The target is an ABC transporter ATP-binding protein from Lachnospiraceae, possibly a single domain of it.

Target sequence: MVEDLAATCNQLAIMHKGSFLYAGSMKNLAEEAQGKIWVCKVPDEEKAREVERKYRITSKQYVAGGLQLRVISEIQPELECMSVSATLEDAYIYFTNRYNK

Starting nanobody, numbered sequentially like the target: QVQLQESGGGLVQAGGSLRLSCAASERISSFAVMGWFRQGPGKEREFAAAILSVGGATYYADSVKGRFTISRDNDKNTVYLQMNSLKPDDTAVYYCAAAEAFVYRYLKRPSRWDYWGQGTQVTVSS

A model of the two together, with the target as the first chain:
Amino acid sequence: MVEDLAATCNQLAIMHKGSFLYAGSMKNLAEEAQGKIWVCKVPDEEKAREVERKYRITSKQYVAGGLQLRVISEIQPELECMSVSATLEDAYIYFTNRYNK
Amino acid sequence: QVQLQESGGGLVQAGGSLRLSCAASERISSFAVMGWFRQGPGKEREFAAAILSVGGATYYADSVKGRFTISRDNDKNTVYLQMNSLKPDDTAVYYCAAAEAFVYRYLKRPSRWDYWGQGTQVTVSS
């Protein structure tokens, strides 16, 4: 049911300072971020802050034994992480983060 | 099956002009980007020019900027490359290409383009 809506290739564009960074479907945008999203566990806020200085974090959640961070990185972070599927939100942050400096 | 068909190649003297056309079998507005690559003798295929469907933004390789102009006609399903002030170094097979997604970072990478024409030869004599 919901899968039919995902097949309809809605078009979007991402711009930065008047220049296009991406143009295409939402599906193709999410695909650009696949392999670049990681879920990592850290023991405390201090370690989380160290990770935030080096990597872009899309979310932070307190869990048993520490914090769970959702990290954007081209390669696996120097942490215990699992690669996870990218959402559309992940992809949007990925594109805008690389060019917001 | 998407088909791209180039035309307009030929022999021209240095300083001359040619206009290449690329007719698409589907609506060109359905691609995020269309463009031209070229491959000179003994060289790798290299980016020349591109035009986005959204906003009509254009991009050029430094080697052709100011001399080449890419344009499109949605009604005719055709993309054009106007080539002025041609030089012997412009001698190449010119390929039309299209992609379903435009990613600026990868614009010049042939592997990121989904559909290709067969090419048209442009030869610029001294």

All structures and binding outcomes here come from computation, not experiment.

What does Tyr104Leu do in the binder's CDR3?

It is predicted to diminish binding sharply relative to the starting design, the first parent. Tyr104 rests against the target's Leu21 and shares a backbone hydrogen bond with it. Leucine could in principle do both, yet the variant cannot be placed reliably on the target, and the contacts do not explain why.

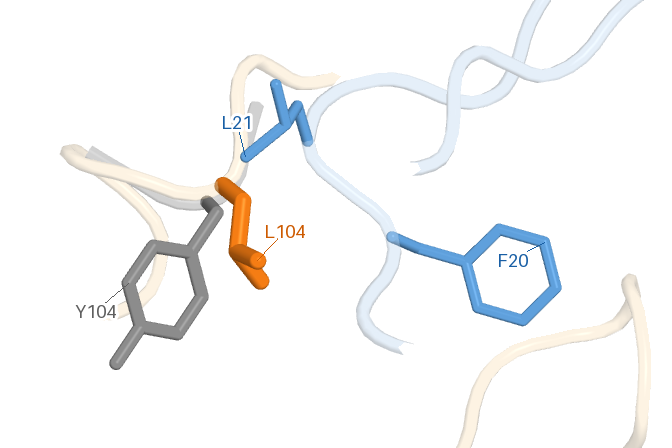
Tyr104Leu is overlaid on the parent's pose near the target's Phe20 and Leu21, with the old side chain gray, the new one orange and target residues blue. Throughout, dashed lines are the polar contacts of just the one model drawn; the text goes by what most predictions agree on, which may be fewer bonds.

How do Val54Phe, Tyr59Asp, Glu100Tyr and Val103Leu fare together?

They score far below the parent. On the target, Val54 touches Phe20 and Val103 nestles against Tyr22, Glu32 and Phe95, while Tyr59 and Glu100 only graze the surface. No dependable complex emerges. Three of the replacements add bulk, so crowding is plausible, but none can be singled out.

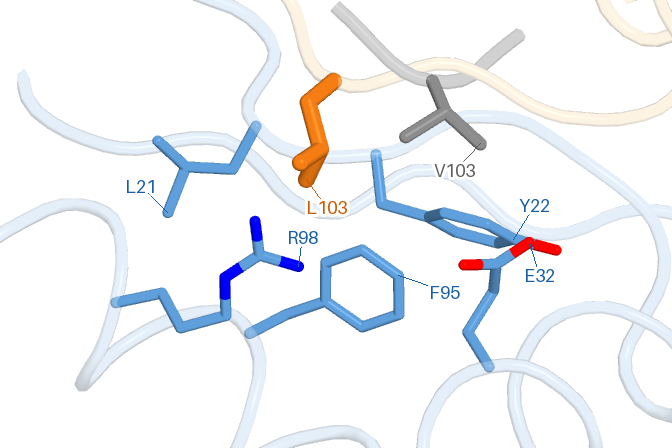
Val103Leu is shown with the target's Leu21, Tyr22, Glu32, Phe95 and Arg98.

What comes of enlarging a CDR2 ring with Tyr59Trp?

The mutation is predicted to be deleterious. Tryptophan reaches the target's Phe20, which the tyrosine only brushes, but the binder's Val54 loses its own contact with that ring. The larger side chain seems to trade one contact for another instead of extending the interface.

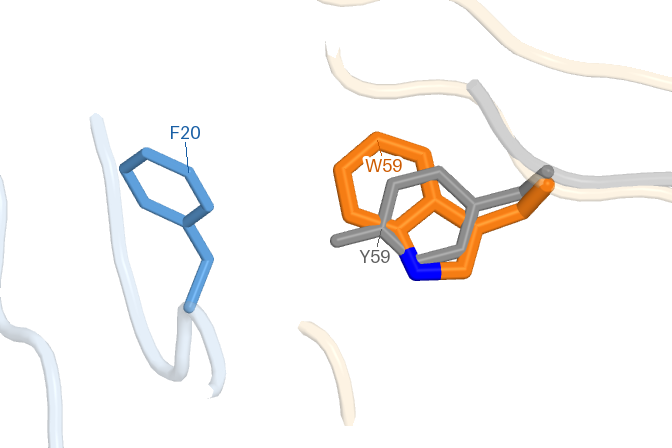
Tyr59Trp is shown beside the target's Phe20.

What about Leu52Pro, in the same loop?

This variant scores far below the parent and has no trustworthy binding pose. Leu52 lies against the target's Phe20. Proline has less reach, lacks a backbone NH and restricts the chain's shape, so it may both remove that contact and distort CDR2.

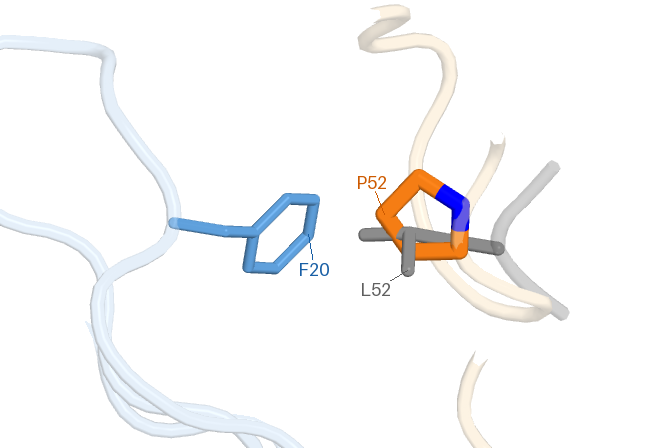
Leu52Pro is shown next to the target's Phe20.

What happens when Ala32Leu, Leu52Ile, Ala101Val and Tyr106Glu are combined?

The set is predicted to diminish binding greatly, leaving the pose uncertain. In the parent, Ala32 meets the target's Ala23, Leu52 its Phe20, and Ala101 its Tyr22 and Asn28. The larger replacements for the alanines may not fit, and Glu106 could bring a negative charge near the target's Glu32, which Tyr106 skims. These possibilities cannot be separated.

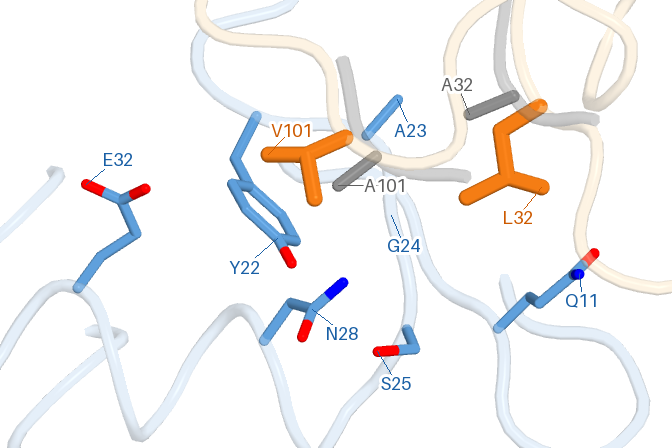
Ala101Val and Ala32Leu are shown among the target's Gln11, Tyr22, Ala23, Gly24, Asn28 and Glu32.

How does the binder respond to Leu52Val, Phe102Ile, Arg105Glu and Tyr106His?

It scores below the parent. Glu105 replaces a like-charge encounter with the target's Arg98 by a salt bridge, and Val52 still touches the target's Phe20. However, where Phe102 covers the target's Phe20, Leu21, Tyr22 and Ala23, Ile102 keeps only Phe20 and the backbone hydrogen bond to Ala23. His106 makes no lasting contact.

The binder's Val54 also shifts to the target's Ala6, Gln11 and Leu12, Ala57 leaves the target's Phe20, and Val103 leaves its Tyr22. The lost packing may outweigh the better charge pairing.

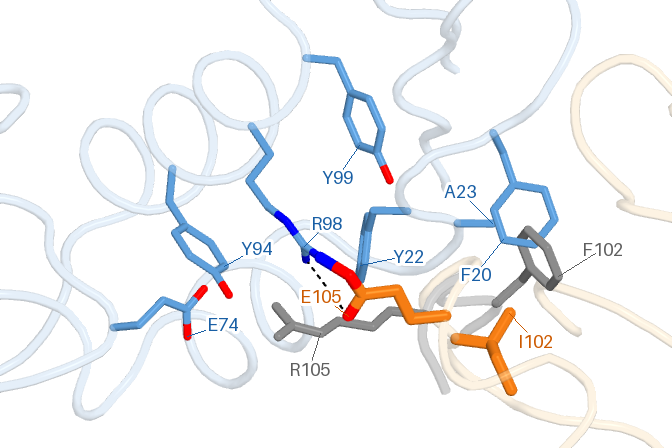
Phe102Ile and Arg105Glu are shown with target residues including Phe20, Tyr22, Ala23 and Arg98.

What does a positive charge, introduced by Tyr104Lys, change?

It is predicted to be neutral, and the parent stays. Lysine keeps both the side-chain contact and the backbone hydrogen bond with the target's Leu21, and adds a hydrogen bond to its Ser19. Its long carbon chain apparently stands in for the ring, so this position need not be aromatic.

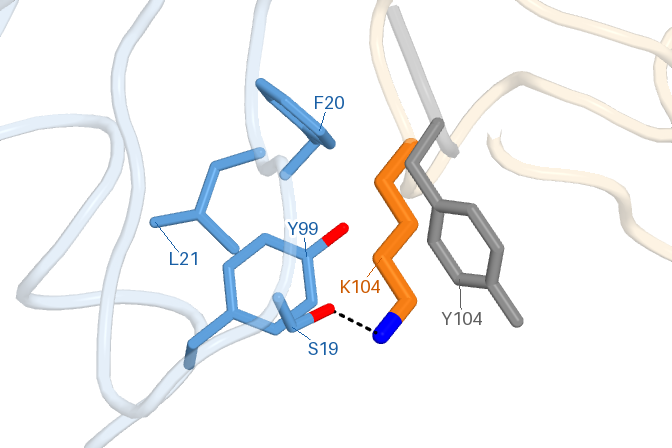
Tyr104Lys is shown with the target's Ser19, Phe20, Leu21 and Tyr99.

And Arg105Trp, one position along?

This mutation is predicted to boost binding greatly, and the variant becomes the parent. Arg105 sits against the target's Arg98, placing two positive charges close together. Tryptophan removes that repulsion and spreads its broad ring over the target's Phe95, Arg98 and Tyr99, while the binder's Tyr106 gains a hydrogen bond to Arg98. Both the charge relief and the wider contact with this helical patch probably contribute.

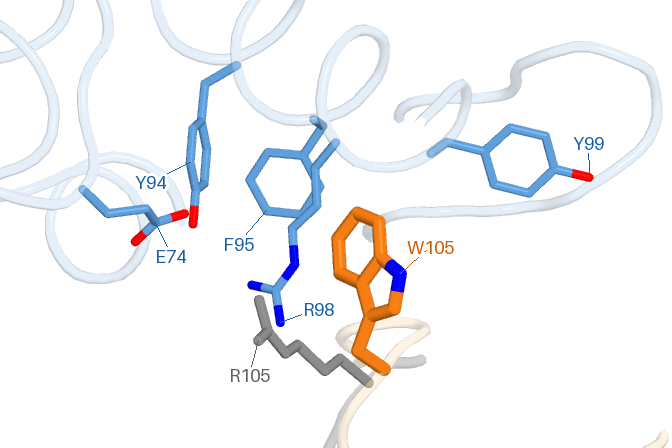
Arg105Trp is shown with the target's Glu74, Tyr94, Phe95, Arg98 and Tyr99.

With Trp105 in place, what is the effect of Phe102Arg?

It is predicted to be strongly deleterious, and the model finds no convincing complex. Phe102 lies along the target strand from Phe20 to Ala23 and is held to Ala23 by a backbone hydrogen bond. That largely nonpolar stretch is probably a poor match for a flexible, charged side chain.

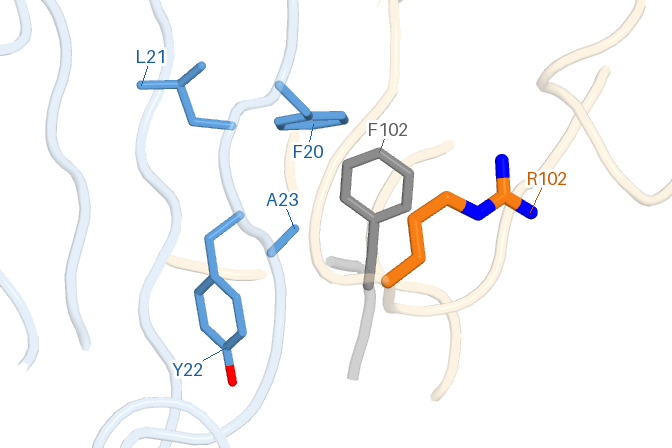
Phe102Arg is shown along the target's Phe20, Leu21, Tyr22 and Ala23.

How does Val103Leu do on its own?

It scores far below the parent. Leucine touches the same target residues as valine, Tyr22, Glu32 and Phe95. The binder's Trp105 even gains contact with the target's Leu21, although Ala101 loses the target's Asn28. These small shifts hardly explain so large a drop, but the longer side chain may nudge the loop out of a close fit.

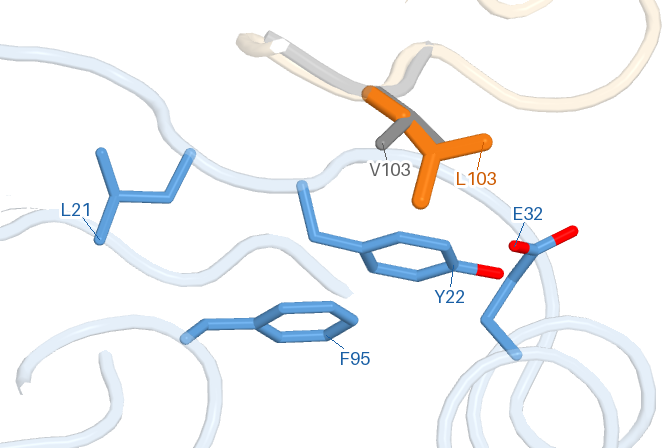
Val103Leu is shown amid the target's Leu21, Tyr22, Glu32 and Phe95.

What follows from Phe102Leu, which keeps that position hydrophobic?

Predicted binding diminishes steeply, and the binder's placement becomes unreliable. Leucine is smaller than phenylalanine and has no flat face to lay along the target's Phe20 to Ala23. Taken with the arginine and isoleucine variants, this suggests that the site depends on the ring's size and shape as well as its hydrophobicity.

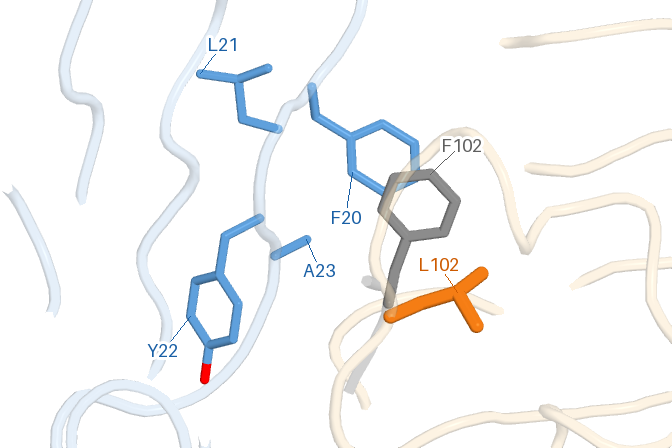
Phe102Leu is shown against the target's Phe20, Leu21, Tyr22 and Ala23.

Where do Ala32Pro, Tyr59Lys, Phe102Leu and Tyr104Asp leave the design?

They leave it scoring far below the parent, without a credible pose. Phe102Leu alone already does as much, so the others cannot be judged. Proline could disturb CDR1 near the target's Ala23, and aspartate seems ill suited to the target's Leu21 and Tyr99, both of which Tyr104 touches in this parent.

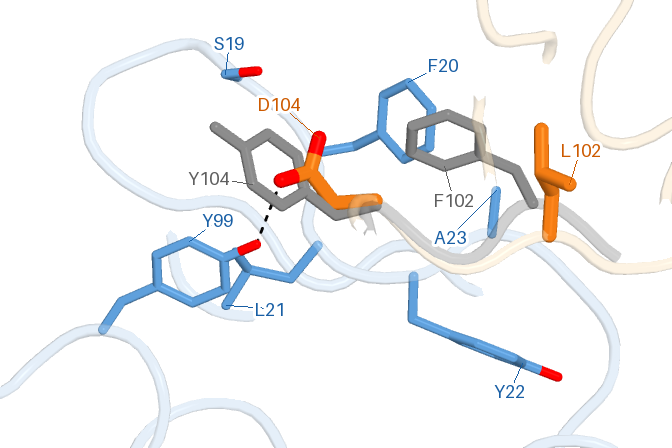
Tyr104Asp and Phe102Leu are shown with the target's Ser19 to Ala23 and Tyr99.

What is the outcome of Arg112Tyr, further along CDR3?

It is predicted to be highly deleterious. Arg112 forms a salt bridge with the target's Glu32, whereas the uncharged tyrosine has no consistent partner on the target. The ion pair therefore looks like an important anchor.

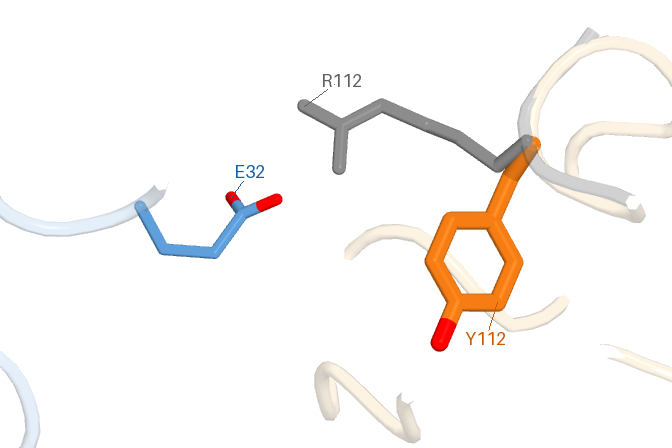
Arg112Tyr is shown near the target's Glu32.

What do Tyr104Leu, Trp105Arg, Lys108Arg and Arg112Gln add up to?

Together they are predicted to diminish binding severely, and no pose can be trusted. Arg105 gives up the tryptophan's contacts with the target's Phe95 and Tyr99, and Gln112 cannot form a salt bridge with its Glu32. Leu104 is again paired with Arg105, as in the first round, while Lys108 has no regular contact to lose. Several causes are plausible.

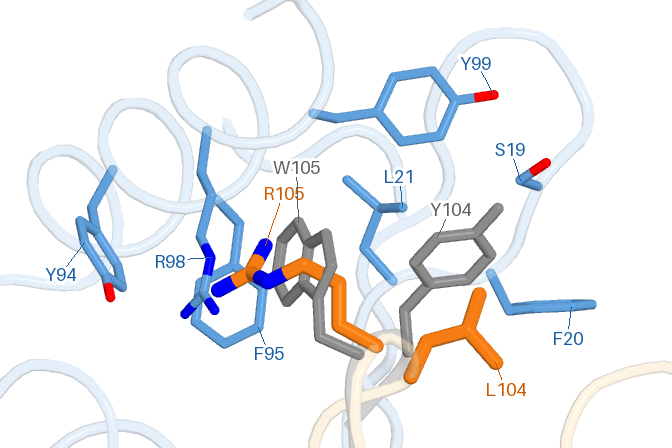
Tyr104Leu and Trp105Arg are overlaid on the parent's pose near target residues including Leu21, Phe95, Arg98 and Tyr99.

What does Ala32Val do in CDR1?

The variant scores level with the parent and is not carried forward. Valine keeps the contact with the target's Ala23, while the binder's Ala101 loses touch with the target's Tyr22. There seems to be room for a little more bulk here, but no reward for it.

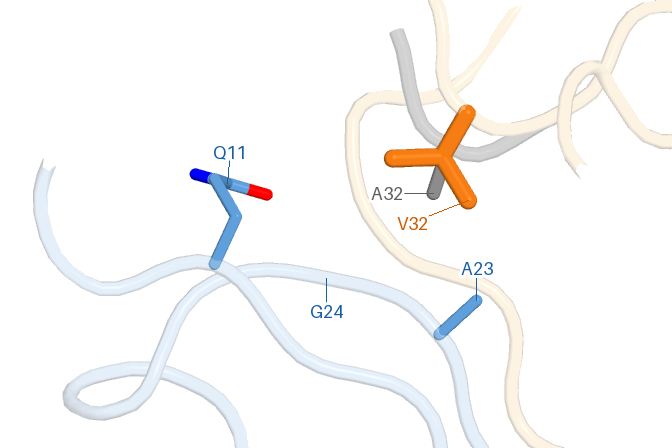
Ala32Val is shown with the target's Gln11, Ala23 and Gly24.

How does the combination of Gly55Ala, Tyr59Phe, Tyr104Leu and Asp114Asn perform?

It is predicted to be beneficial, and all four mutations pass into a new parent. Ala55 reaches the target's Phe20, with which glycine makes no stable contact. Leu104 keeps the tyrosine's backbone hydrogen bond to the target's Leu21 and its contacts with Leu21 and Tyr99. Neither Phe59 nor Asn114 engages the target consistently.

Elsewhere, the binder's Ser29 and Phe31 gain backbone hydrogen bonds to the target's Gln11, Val54 moves from the target's Phe20 to Leu5, and Ala32 leaves the target's Ala23. No single mutation can be credited. Leu104 is accommodated here, unlike in both variants that pair it with Arg105, so its effect seems to depend on its surroundings, perhaps on Trp105.

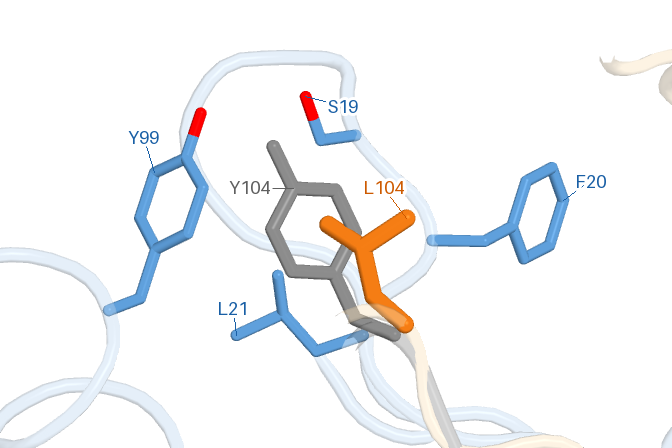
Tyr104Leu is shown with the target's Ser19, Phe20, Leu21 and Tyr99.

What results from Ser30Thr, Phe31Asn, Phe102His and Tyr106Asp?

The group scores far below the new parent, with no well-defined complex. In that parent, Ser30 grazes the target's Gln11, Phe31 bonds to it through the backbone, and Tyr106 hydrogen-bonds to the target's Arg98. Histidine puts a smaller, more polar ring at 102, a likely cause given the other replacements there, though this round does not isolate it.

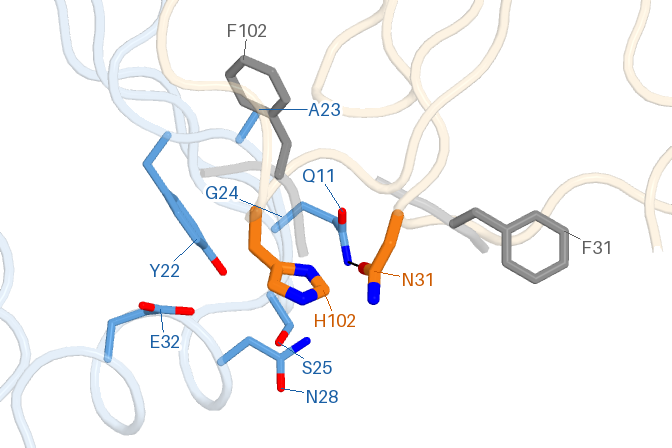
Phe102His and Phe31Asn are shown with target residues including Gln11, Tyr22, Ala23 and Asn28.

What difference does Ser29Tyr make?

It is predicted to be neutral, so the parent is retained. The backbone hydrogen bond to the target's Gln11 survives, as it does not rely on the serine side chain. The ring adds a contact with the target's Cys9, which apparently contributes little.

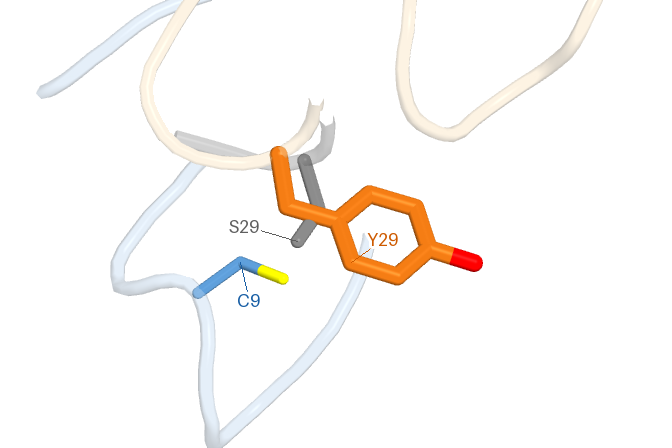
Ser29Tyr is shown beside the target's Cys9.

Which design comes out best overall?

It is the one carrying Arg105Trp together with Gly55Ala, Tyr59Phe, Tyr104Leu and Asp114Asn. It scores far above the starting nanobody, and its interface is predicted with confidence.

Final sequence: QVQLQESGGGLVQAGGSLRLSCAASERISSFAVMGWFRQGPGKEREFAAAILSVAGATFYADSVKGRFTISRDNDKNTVYLQMNSLKPDDTAVYYCAAAEAFVLWYLKRPSRWNYWGQGTQVTVSS

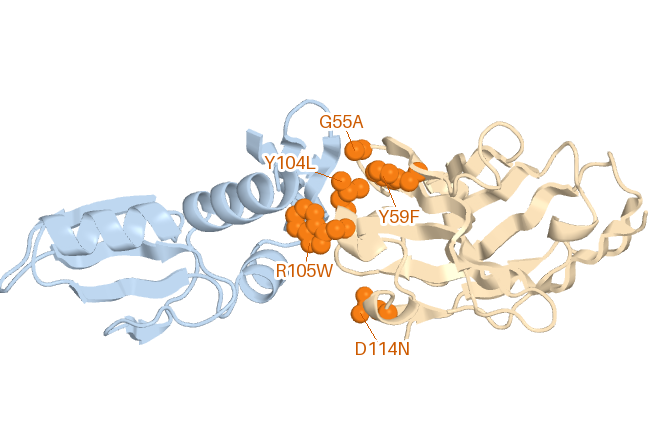
The whole final complex is shown with the target pale blue, the binder pale orange and the side chains that differ from the start as orange spheres.

What does this target want from a binder?

The predictions favor a CDR3 that pairs with the target strand through backbone hydrogen bonds, from binder position 102 to Ala23 and from 104 to Leu21. They favor phenylalanine at 102, compact valine at 103, tryptophan at 105 against the target's Phe95, Arg98 and Tyr99, and arginine at 112 opposite its Glu32. Position 104 accepts tyrosine or lysine, and leucine in some settings. Around this core, the binder's Leu52, Ala55 and Ala57 give nonpolar contact with the target's Phe20, Tyr106 bonds to its Arg98, and the CDR1 backbone holds its Gln11.

The predictions argue against replacing Phe102, lengthening Val103, putting proline at 52 or tryptophan at 59, setting a positive charge at 105 beside the target's Arg98, or giving up the salt bridge to its Glu32.